# Redesigning a minibinder against a Mycolicibacter DUF732 protein

The target surface covered by the binder was made of two helical stretches and their neighboring loops, a mix of aromatic, aliphatic and charged side chains. It belonged to a DUF732 domain-containing protein from Mycolicibacter.

Target sequence: MDPGYCGARQDPLDCVPYDGPTPPPLSRGEATYLTLVRPGYSADDATLLRIGRGTCNMLRGGTSSNYVVKDIASHLQTPQADAAHLLNAANAQICPDLTIGPDGVARRFSDRSDSYNIGYREGVEPKFLEYINEFGESPEHLCREMSDTRRDVKLGGNPNIDPADYVRGCLAGIRDARKSTEPPHR

Starting minibinder, 89 residues: MTKEKREELKELLEAIPSEDLDKLLELTDKFIDEDFENDPEVKAKFEAIIKKGQEALKEIEKQGKTKESKKAKHKLFLAIFNEFLDLIS

In silico complex, binder last:
Amino acid sequence: MDPGYCGARQDPLDCVPYDGPTPPPLSRGEATYLTLVRPGYSADDATLLRIGRGTCNMLRGGTSSNYVVKDIASHLQTPQADAAHLLNAANAQICPDLTIGPDGVARRFSDRSDSYNIGYREGVEPKFLEYINEFGESPEHLCREMSDTRRDVKLGGNPNIDPADYVRGCLAGIRDARKSTEPPHR
Amino acid sequence: MTKEKREELKELLEAIPSEDLDKLLELTDKFIDEDFENDPEVKAKFEAIIKKGQEALKEIEKQGKTKESKKAKHKLFLAIFNEFLDLIS
């Protein structure tokens, strides 16, 4: 831990001596993150902020979310469920540009095209069309339901997937899968 | 893992009938034992997906055998199937 960092609520003169650069001011997301996690931990704001920033750095570096949860749990000596809540708060508030995929690896969403591509890749697979044919469900209804499932954290999903872009890609994928299985026009 | 092995696993996954979640989970357990023994990070990801899938299946089965639970099982199959494809891609 960096002993020179103090939380925003502490008088700098009451902190341990700090001989490094002035700490950067809190972003709005960092302040919100601290509000969300502070009640659940005995660590001070400086420690929680360092861990939250470190979480985002590890995610940016390609470290899996499962490993990051274990790392947080070790640093704070807390159950992994509590560490997962901290990871989710840090991801949502400090690094909202990162989306944790189904493999646990975070990727930058710089625009909404990644949600479209995920939807398309899944919708073009024959198994979506098989589901539609078996249950008589509209492609739009299936795509909306699969968007909800793919965003469900309990199933390892990514809550940062944009539902509208996913559905748009999913519909395009199903349309292309249907073209592959339809007889040629006469 | 090699490109050839990756394609082999993809073909095996694609061959599983769409509603057969038990077969999907069984096949991926076999991957863990035979194909990923020396790749602990990939192995751990497969194990986590299988565990989450089994837990979700138990919750669905608590609802009994209904039209809604049958559709929920099939959607769970699609979600897990796609996670495995992403992992081996």

All structures were modelled, and every outcome is a prediction from scoring the modelled interface, not a measurement. In each round a script made substitutions in the baseline, the best design so far. Substituted residues always belong to the binder, and the residues they touch to the target.

## Round 1

Glu19 to Asp changed a loop, while Phe77 to Val and Ala79 to Pro changed helix 4. The starting design had no reliable placement on the target, so its contacts were unknown. The variant ranked lower and was also poorly placed. Proline may have disrupted the helix, but no contacts were available to explain the result.

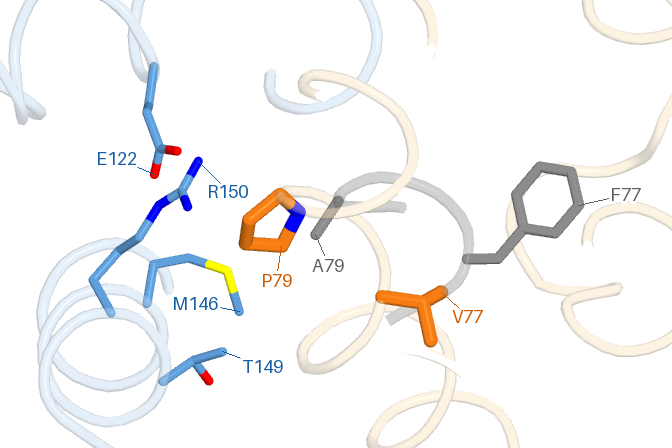
Ala79 to Pro and Phe77 to Val, with old side chains in gray, new ones in orange, and target Glu122, Met146, Thr149 and Arg150 in blue. Here and below, any dashes link polar atoms that lie close in one sampled model; the discussion ignores those that don't recur across predictions.

## Round 2

Lys52 to Arg in helix 3 came with Lys71 to Gln and Leu76 to Glu in helix 4, again at positions with no known partners. The calculation disfavored the set. The docking stayed uncertain, leaving the cause open.

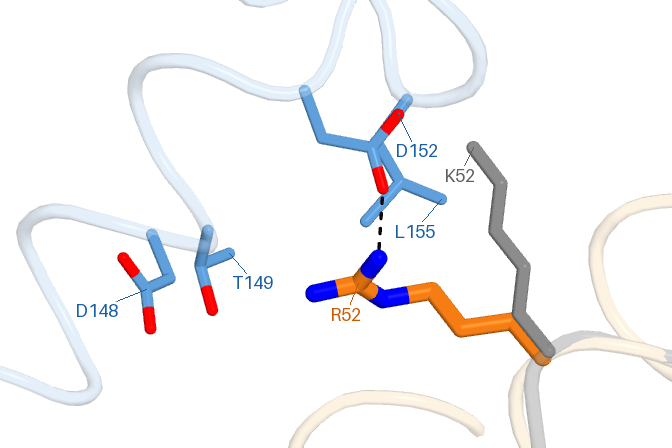
Lys52 to Arg, with target Asp148, Thr149, Asp152 and Leu155.

## Round 3

The substitutions were Glu14 to Gln in helix 1, Ile16 to Leu in the following loop and Lys70 to Leu in helix 4. None of the old residues had assignable contacts. This variant was inferior by the score, and it too lacked a dependable binding mode.

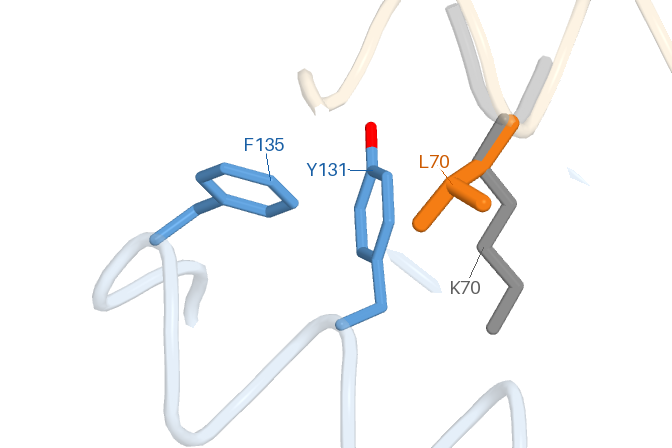
Lys70 to Leu, with target Tyr131 and Phe135.

## Round 4

Still on the unplaced starting design, the loop substitutions Ile16 to Ala and Ser18 to Glu joined Glu83 to Tyr in helix 4. Together they were predicted to be neutral. No clear interface emerged, and the baseline stayed as it was.

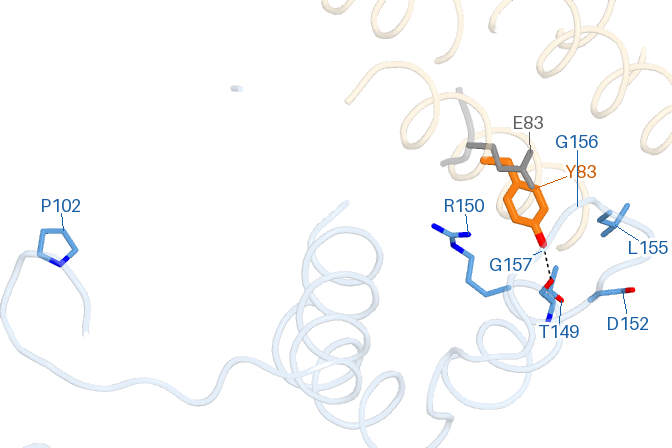
Glu83 to Tyr, with target Thr149, Arg150, Leu155 and Gly156.

## Round 5

His74 to Phe, Asn82 to Tyr and Glu83 to Asn all fell in helix 4, where the old residues had no defined partners. The variant ranked far higher and became the baseline.

The binder now had a credible placement. Phe74 lay against target Glu130, Tyr131 and Phe135, and Tyr82 against Glu122, Phe128 and Arg150. Asn83 hydrogen-bonded to Arg150 and the backbone of Leu155, and touched Gly156. The new rings, about two helical turns apart, probably anchored helix 4 on the target's aromatic residues, while the amide added directional bonds. No single substitution could be given the credit.

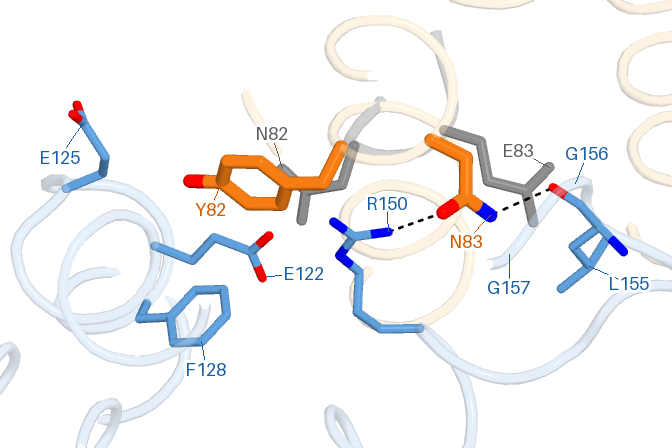
Glu83 to Asn and Asn82 to Tyr, with target Glu122, Phe128, Arg150, Leu155 and Gly156.

## Round 6

This round combined Ile16 to Met, Ile80 to Leu and Tyr82 to Lys. The backbone of Ile16 had hydrogen-bonded to Lys127. In helix 4, Ile80 had grazed Leu155, and Tyr82 had rested on Glu122, Phe128 and Arg150. The set was predicted to be strongly deleterious.

Met16 only brushed Lys127, while Leu80 settled against Leu155 and binder Lys52 against Lys154. Lys82 kept Glu122 and Arg150 and formed a salt bridge with Glu125, but lost Phe128. An added charge pair apparently could not make up for the lost aromatic packing and backbone bond.

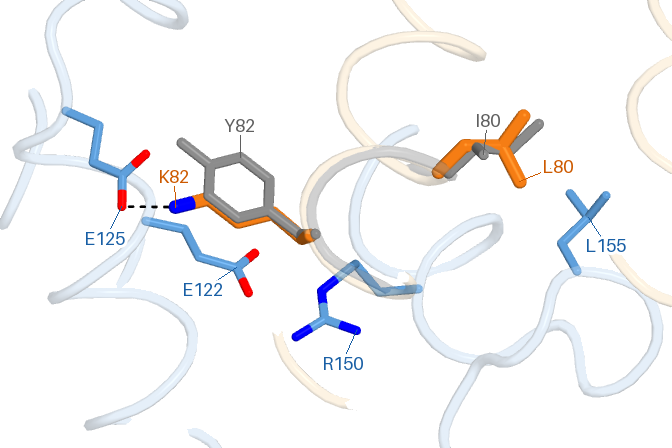
Tyr82 to Lys and Ile80 to Leu, with target Glu122, Glu125, Arg150 and Leu155.

## Round 7

Helix 4 received Leu78 to Ile, Asn83 to Tyr and Asp86 to Trp. Leu78 had sat among Lys127, Phe128, Tyr131 and Met146. Asn83 had bonded to Arg150 and the Leu155 backbone, and Asp86 had formed a salt bridge with Arg150. The variant ranked far lower and could no longer be placed reliably. Bulky rings plausibly dismantled the polar network around Arg150.

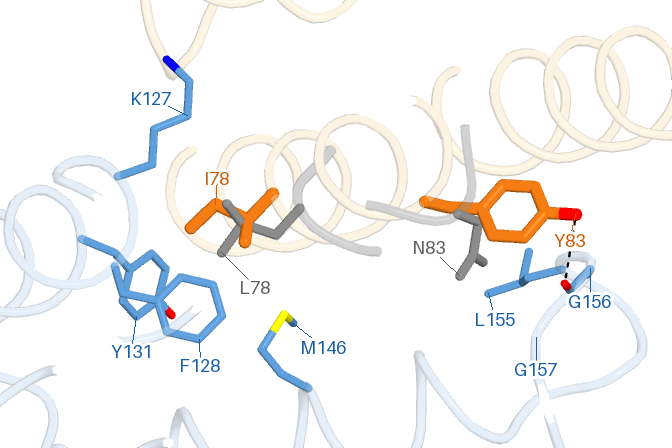
Leu78 to Ile and Asn83 to Tyr, with target Lys127, Phe128, Tyr131, Met146 and Leu155.

## Round 8

Leu78 to Ile returned, now with Ile80 to Met and Asp86 to Glu. The old residues had met, respectively, the patch around Phe128 and Tyr131, the edge of Leu155, and Arg150. The combination was predicted to be harmful.

Ile78 lost Tyr131, and Met80 made no lasting contact. Glu86 retained the salt bridge and added a hydrogen bond to Asn158, while binder Lys52 leaned on Lys154. Isoleucine branches closer to the backbone than leucine and may have fitted the patch less well, although its effect was not isolated.

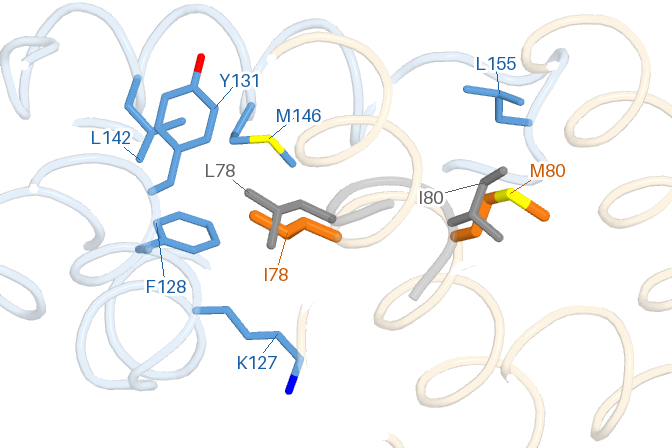
Leu78 to Ile and Ile80 to Met, with target Phe128, Tyr131, Met146 and Leu155.

## Round 9

Ser18 to Asn, Tyr82 to Asp and Asp86 to Phe were tried together. Ser18 had hydrogen-bonded to Glu130, Tyr82 had covered Glu122, Phe128 and Arg150, and Asp86 had paired with Arg150. The calculation strongly disfavored the variant, whose placement became uncertain. Likely causes were the lost ring, the lost salt bridge and a new negative charge near target Glu122 and Glu125.

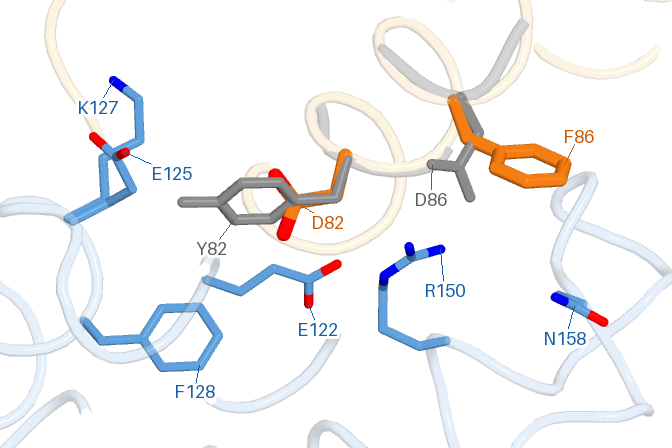
Tyr82 to Asp and Asp86 to Phe, with target Glu122, Glu125, Phe128 and Arg150.

## Round 10

Lys67 to Met, Lys71 to Phe and Phe77 to Arg altered helix 4. Lys67 had skimmed Phe135, Lys71 had lain along Tyr131 and Phe135 with a salt bridge to Glu137, and Phe77 had touched Lys127. By the score the result was far inferior, and no trustworthy complex remained.

Lysine offers both a hydrocarbon stem and a charged tip, and phenylalanine probably could not fill both roles at position 71. Arg77 may also have been repelled by target Lys127.

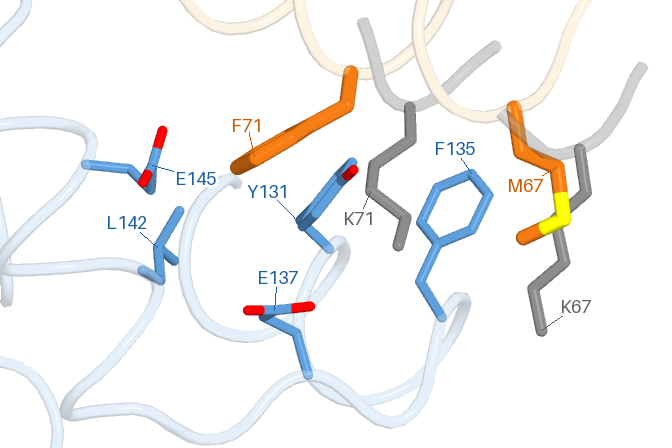
Lys71 to Phe and Lys67 to Met, with target Tyr131, Phe135 and Glu137.

## Round 11

The substitutions were Lys52 to Glu, Lys75 to Ile and Ile80 to Val. Lys52 had lightly touched Lys154 and Leu155, and Ile80 had grazed Leu155. Lys75, in helix 4, had contacted Tyr131 and formed a salt bridge with Glu145. The set was predicted to be beneficial and was carried forward as the baseline.

Ile75 nestled against Tyr131, Met146 and Thr149. Glu52 rested on Lys154, and Val80 stayed marginal. Better nonpolar packing may have outweighed the loss of both the Glu145 salt bridge and another between binder Lys70 and target Glu134. Removing a positive charge beside Lys154 could also have helped.

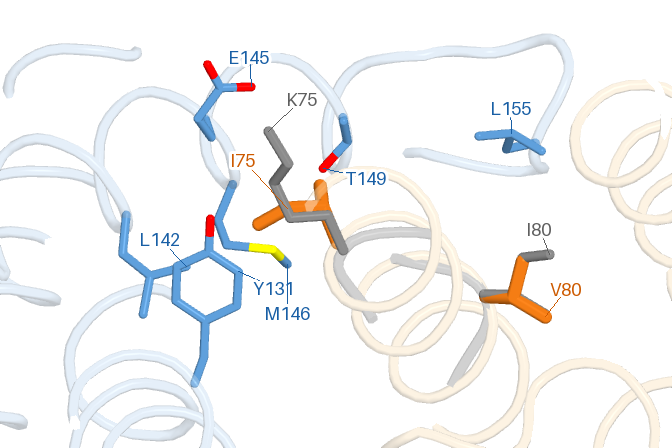
Lys75 to Ile and Ile80 to Val, with target Tyr131, Glu145, Met146, Thr149 and Leu155.

## Round 12

Ile49 to Val in helix 3 accompanied Phe77 to Ile and Leu78 to Ala. Ile49 had contacted Leu155 and Gly156, Phe77 had met Lys127, and Leu78 had reached Lys127, Phe128 and Met146. The variant ranked lower.

Val49 kept only Leu155, Ala78 kept only Met146, and Ile77 had no persistent partner. Elsewhere, some packing shifted and binder Ser18 lost its hydrogen bond to Glu130. The smaller side chains probably left the interface underfilled.

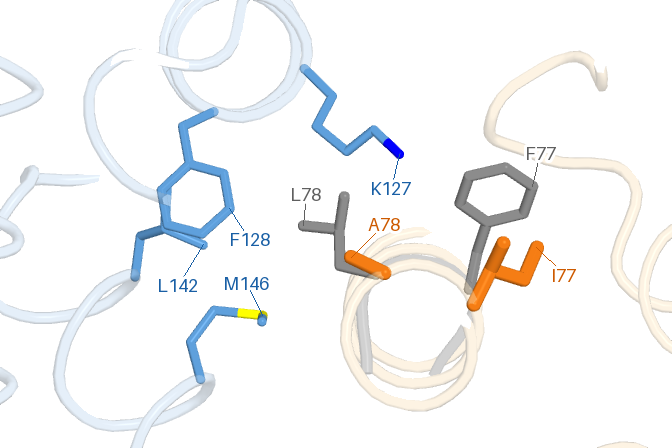
Leu78 to Ala and Phe77 to Ile, with target Lys127, Phe128, Leu142 and Met146.

## Round 13

Glu14 to Lys, Glu19 to Asp and Asp22 to Glu spanned helix 1, the loop and helix 2. None of the old residues had consistently touched the target. The changes were predicted to be harmless but offered no gain, so they were not kept. Only Lys14 made even a glancing contact, with Lys127, suggesting that these positions lay outside the working interface.

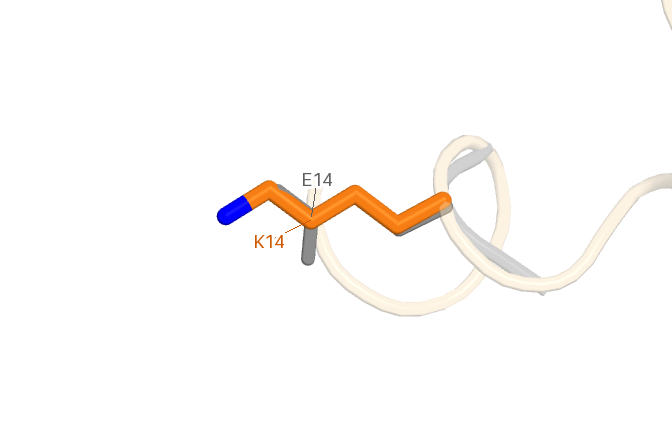
Glu14 to Lys, with no target residue near enough to be drawn.

## Round 14

This round made Ile16 to Phe, Glu52 to Asp and Phe74 to Ser. Ile16 had brushed Lys127, Glu52 had touched Lys154, and Phe74 had spanned Glu130, Tyr131 and Phe135. The variant was disfavored by the calculation.

Phe16 and Asp52 preserved the earlier contacts, but Ser74 no longer reached Glu130. Binder Ser18, Lys67 and Lys71 also lost contacts with Glu130, Phe135 and Tyr131, respectively. Removing the ring may have loosened this whole end of the interface.

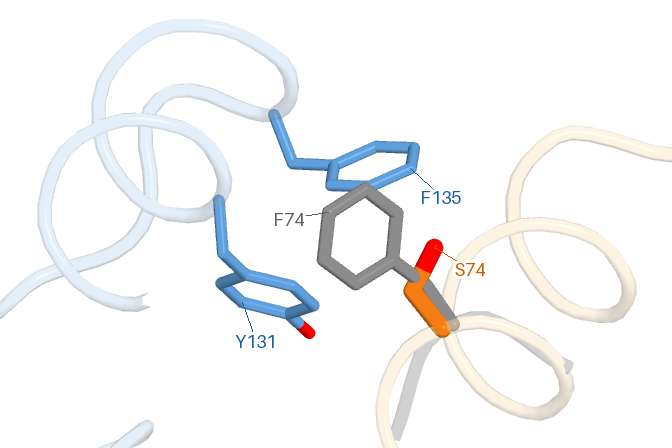
Phe74 to Ser, with target Tyr131 and Phe135.

## Round 15

Leu76 to Phe and Phe81 to Tyr in helix 4 came with Ser89 to Gly at the chain's end. Leu76 had leaned on Leu155 and Phe81 on Lys127, while Ser89 had no regular partner. The predicted effect was severely harmful. Phe76 and Tyr81 kept the same partners and Gly89 gained none, so the contacts did not explain the drop.

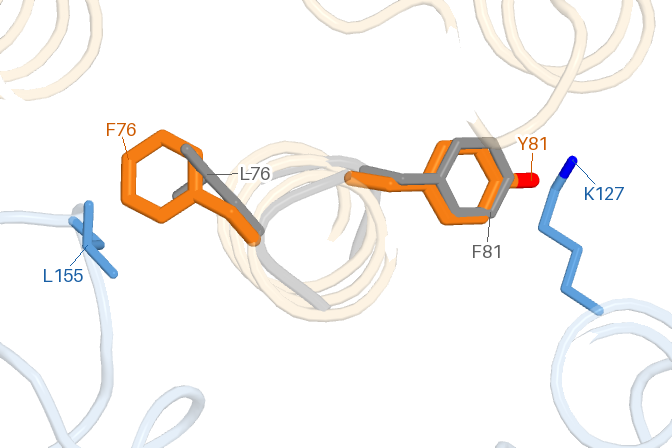
Leu76 to Phe and Phe81 to Tyr, with target Lys127 and Leu155.

## Round 16

Ile49 to Lys, Lys71 to Tyr and Asn83 to Gln were combined. Ile49 had covered Leu155 and Gly156, Lys71 had engaged Tyr131, Phe135 and Glu137, and Asn83 had linked Arg150 with the Leu155 backbone. The design ranked far lower and lost its defined placement. A charge against Leu155, the missing Glu137 salt bridge or an overlong amide at position 83 could each have contributed.

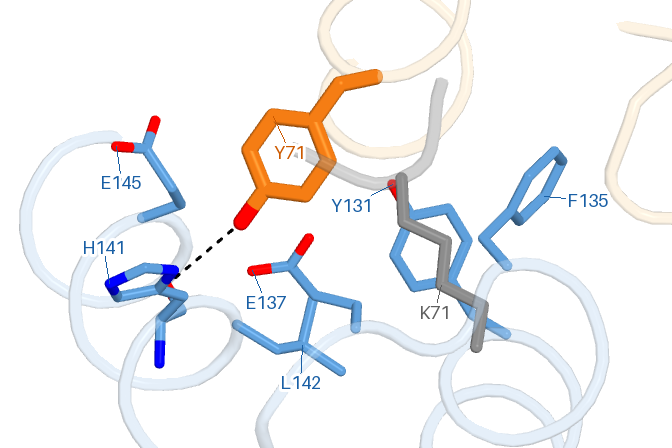
Lys71 to Tyr, with target Tyr131, Phe135 and Glu137.

## Round 17

The substitutions were Glu52 to His, Ile75 to Arg and Asp86 to Gly. Glu52 had met Lys154, Ile75 had fitted against Tyr131, Met146 and Thr149, and Asp86 had paired with Arg150. They were predicted to be highly deleterious.

His52 added a hydrogen bond to the Lys154 backbone. Arg75 hydrogen-bonded to Tyr131, touched Leu142 and formed a salt bridge with Glu145, but left Met146 and Thr149. Gly86 lost Arg150. The new polar contacts seemingly could not repay these losses, and glycine may also have destabilized the helix.

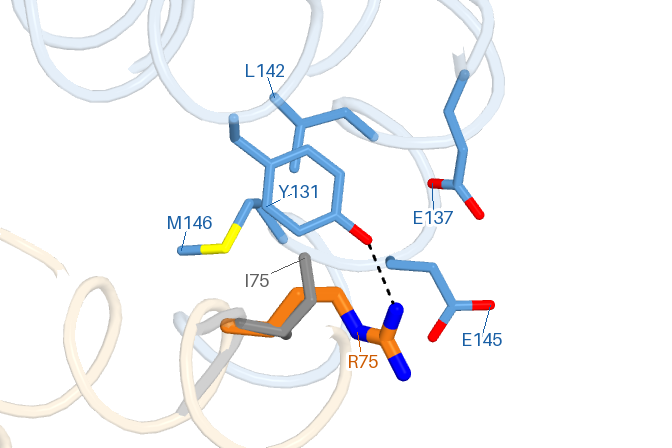
Ile75 to Arg, with target Tyr131, Leu142, Glu145 and Met146.

## Round 18

Helix 4 took Phe74 to Met, Leu76 to Val and Ala79 to Asn. Phe74 had lain on Glu130, Tyr131 and Phe135, Leu76 on Leu155, and Ala79 on Thr149. The variant was far inferior by the score, with no convincing docked arrangement. Methionine may have been a poor replacement for the flat ring, and asparagine may have crowded Thr149.

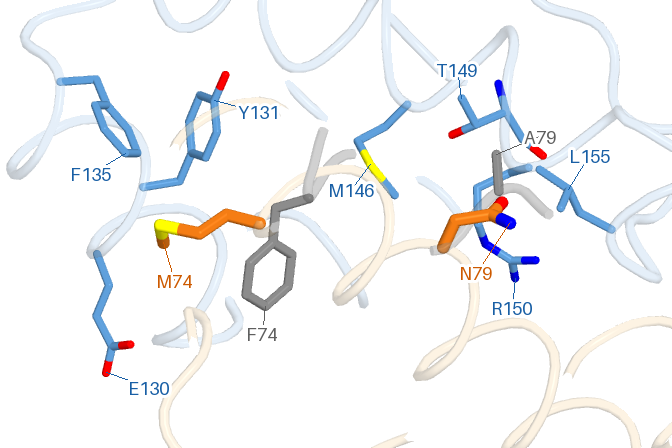
Phe74 to Met and Ala79 to Asn, with target Glu130, Tyr131, Phe135 and Thr149.

## What the predictions favor

The best design came from round 11. It carried His74 to Phe, Asn82 to Tyr and Glu83 to Asn, followed by Lys52 to Glu, Lys75 to Ile and Ile80 to Val. It ranked far higher than the start and had a confidently modelled interface.

Final sequence: MTKEKREELKELLEAIPSEDLDKLLELTDKFIDEDFENDPEVKAKFEAIIKEGQEALKEIEKQGKTKESKKAKFILFLAVFYNFLDLIS

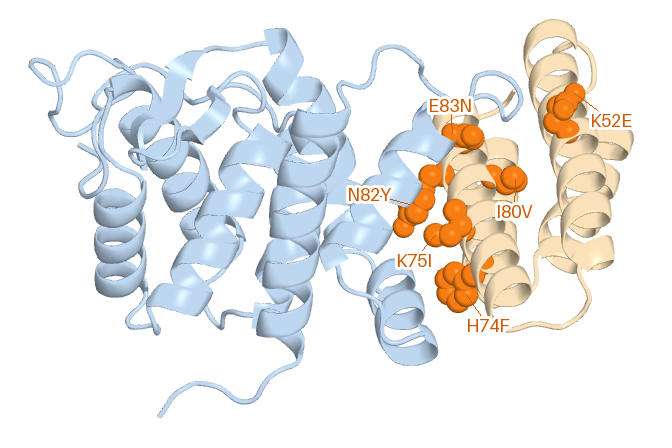
The whole final complex, with the target in pale blue, the binder in pale orange and side chains that differ from the start as orange spheres.

Because substitutions came in groups, preferences at single positions remain inferences. The predictions favored an interface carried by helix 4, with aromatic rings at binder position 74, against Tyr131 and Phe135, and at 82, against Phe128. Between them they favored aliphatic Ile75 and Leu78 against Met146, and a small Ala79 against Thr149.

Around this core, the preferred polar residues were Lys71 for target Glu137, and Asn83 and Asp86 for Arg150. At the flanks, nonpolar Ile49 and Leu76 covered Leu155, while Phe77 and Phe81 met Lys127.

The predictions argued against shrinking the core side chains, placing bulky rings at 71, 76, 83 or 86, and trading packing at 75 or 82 for a new salt bridge.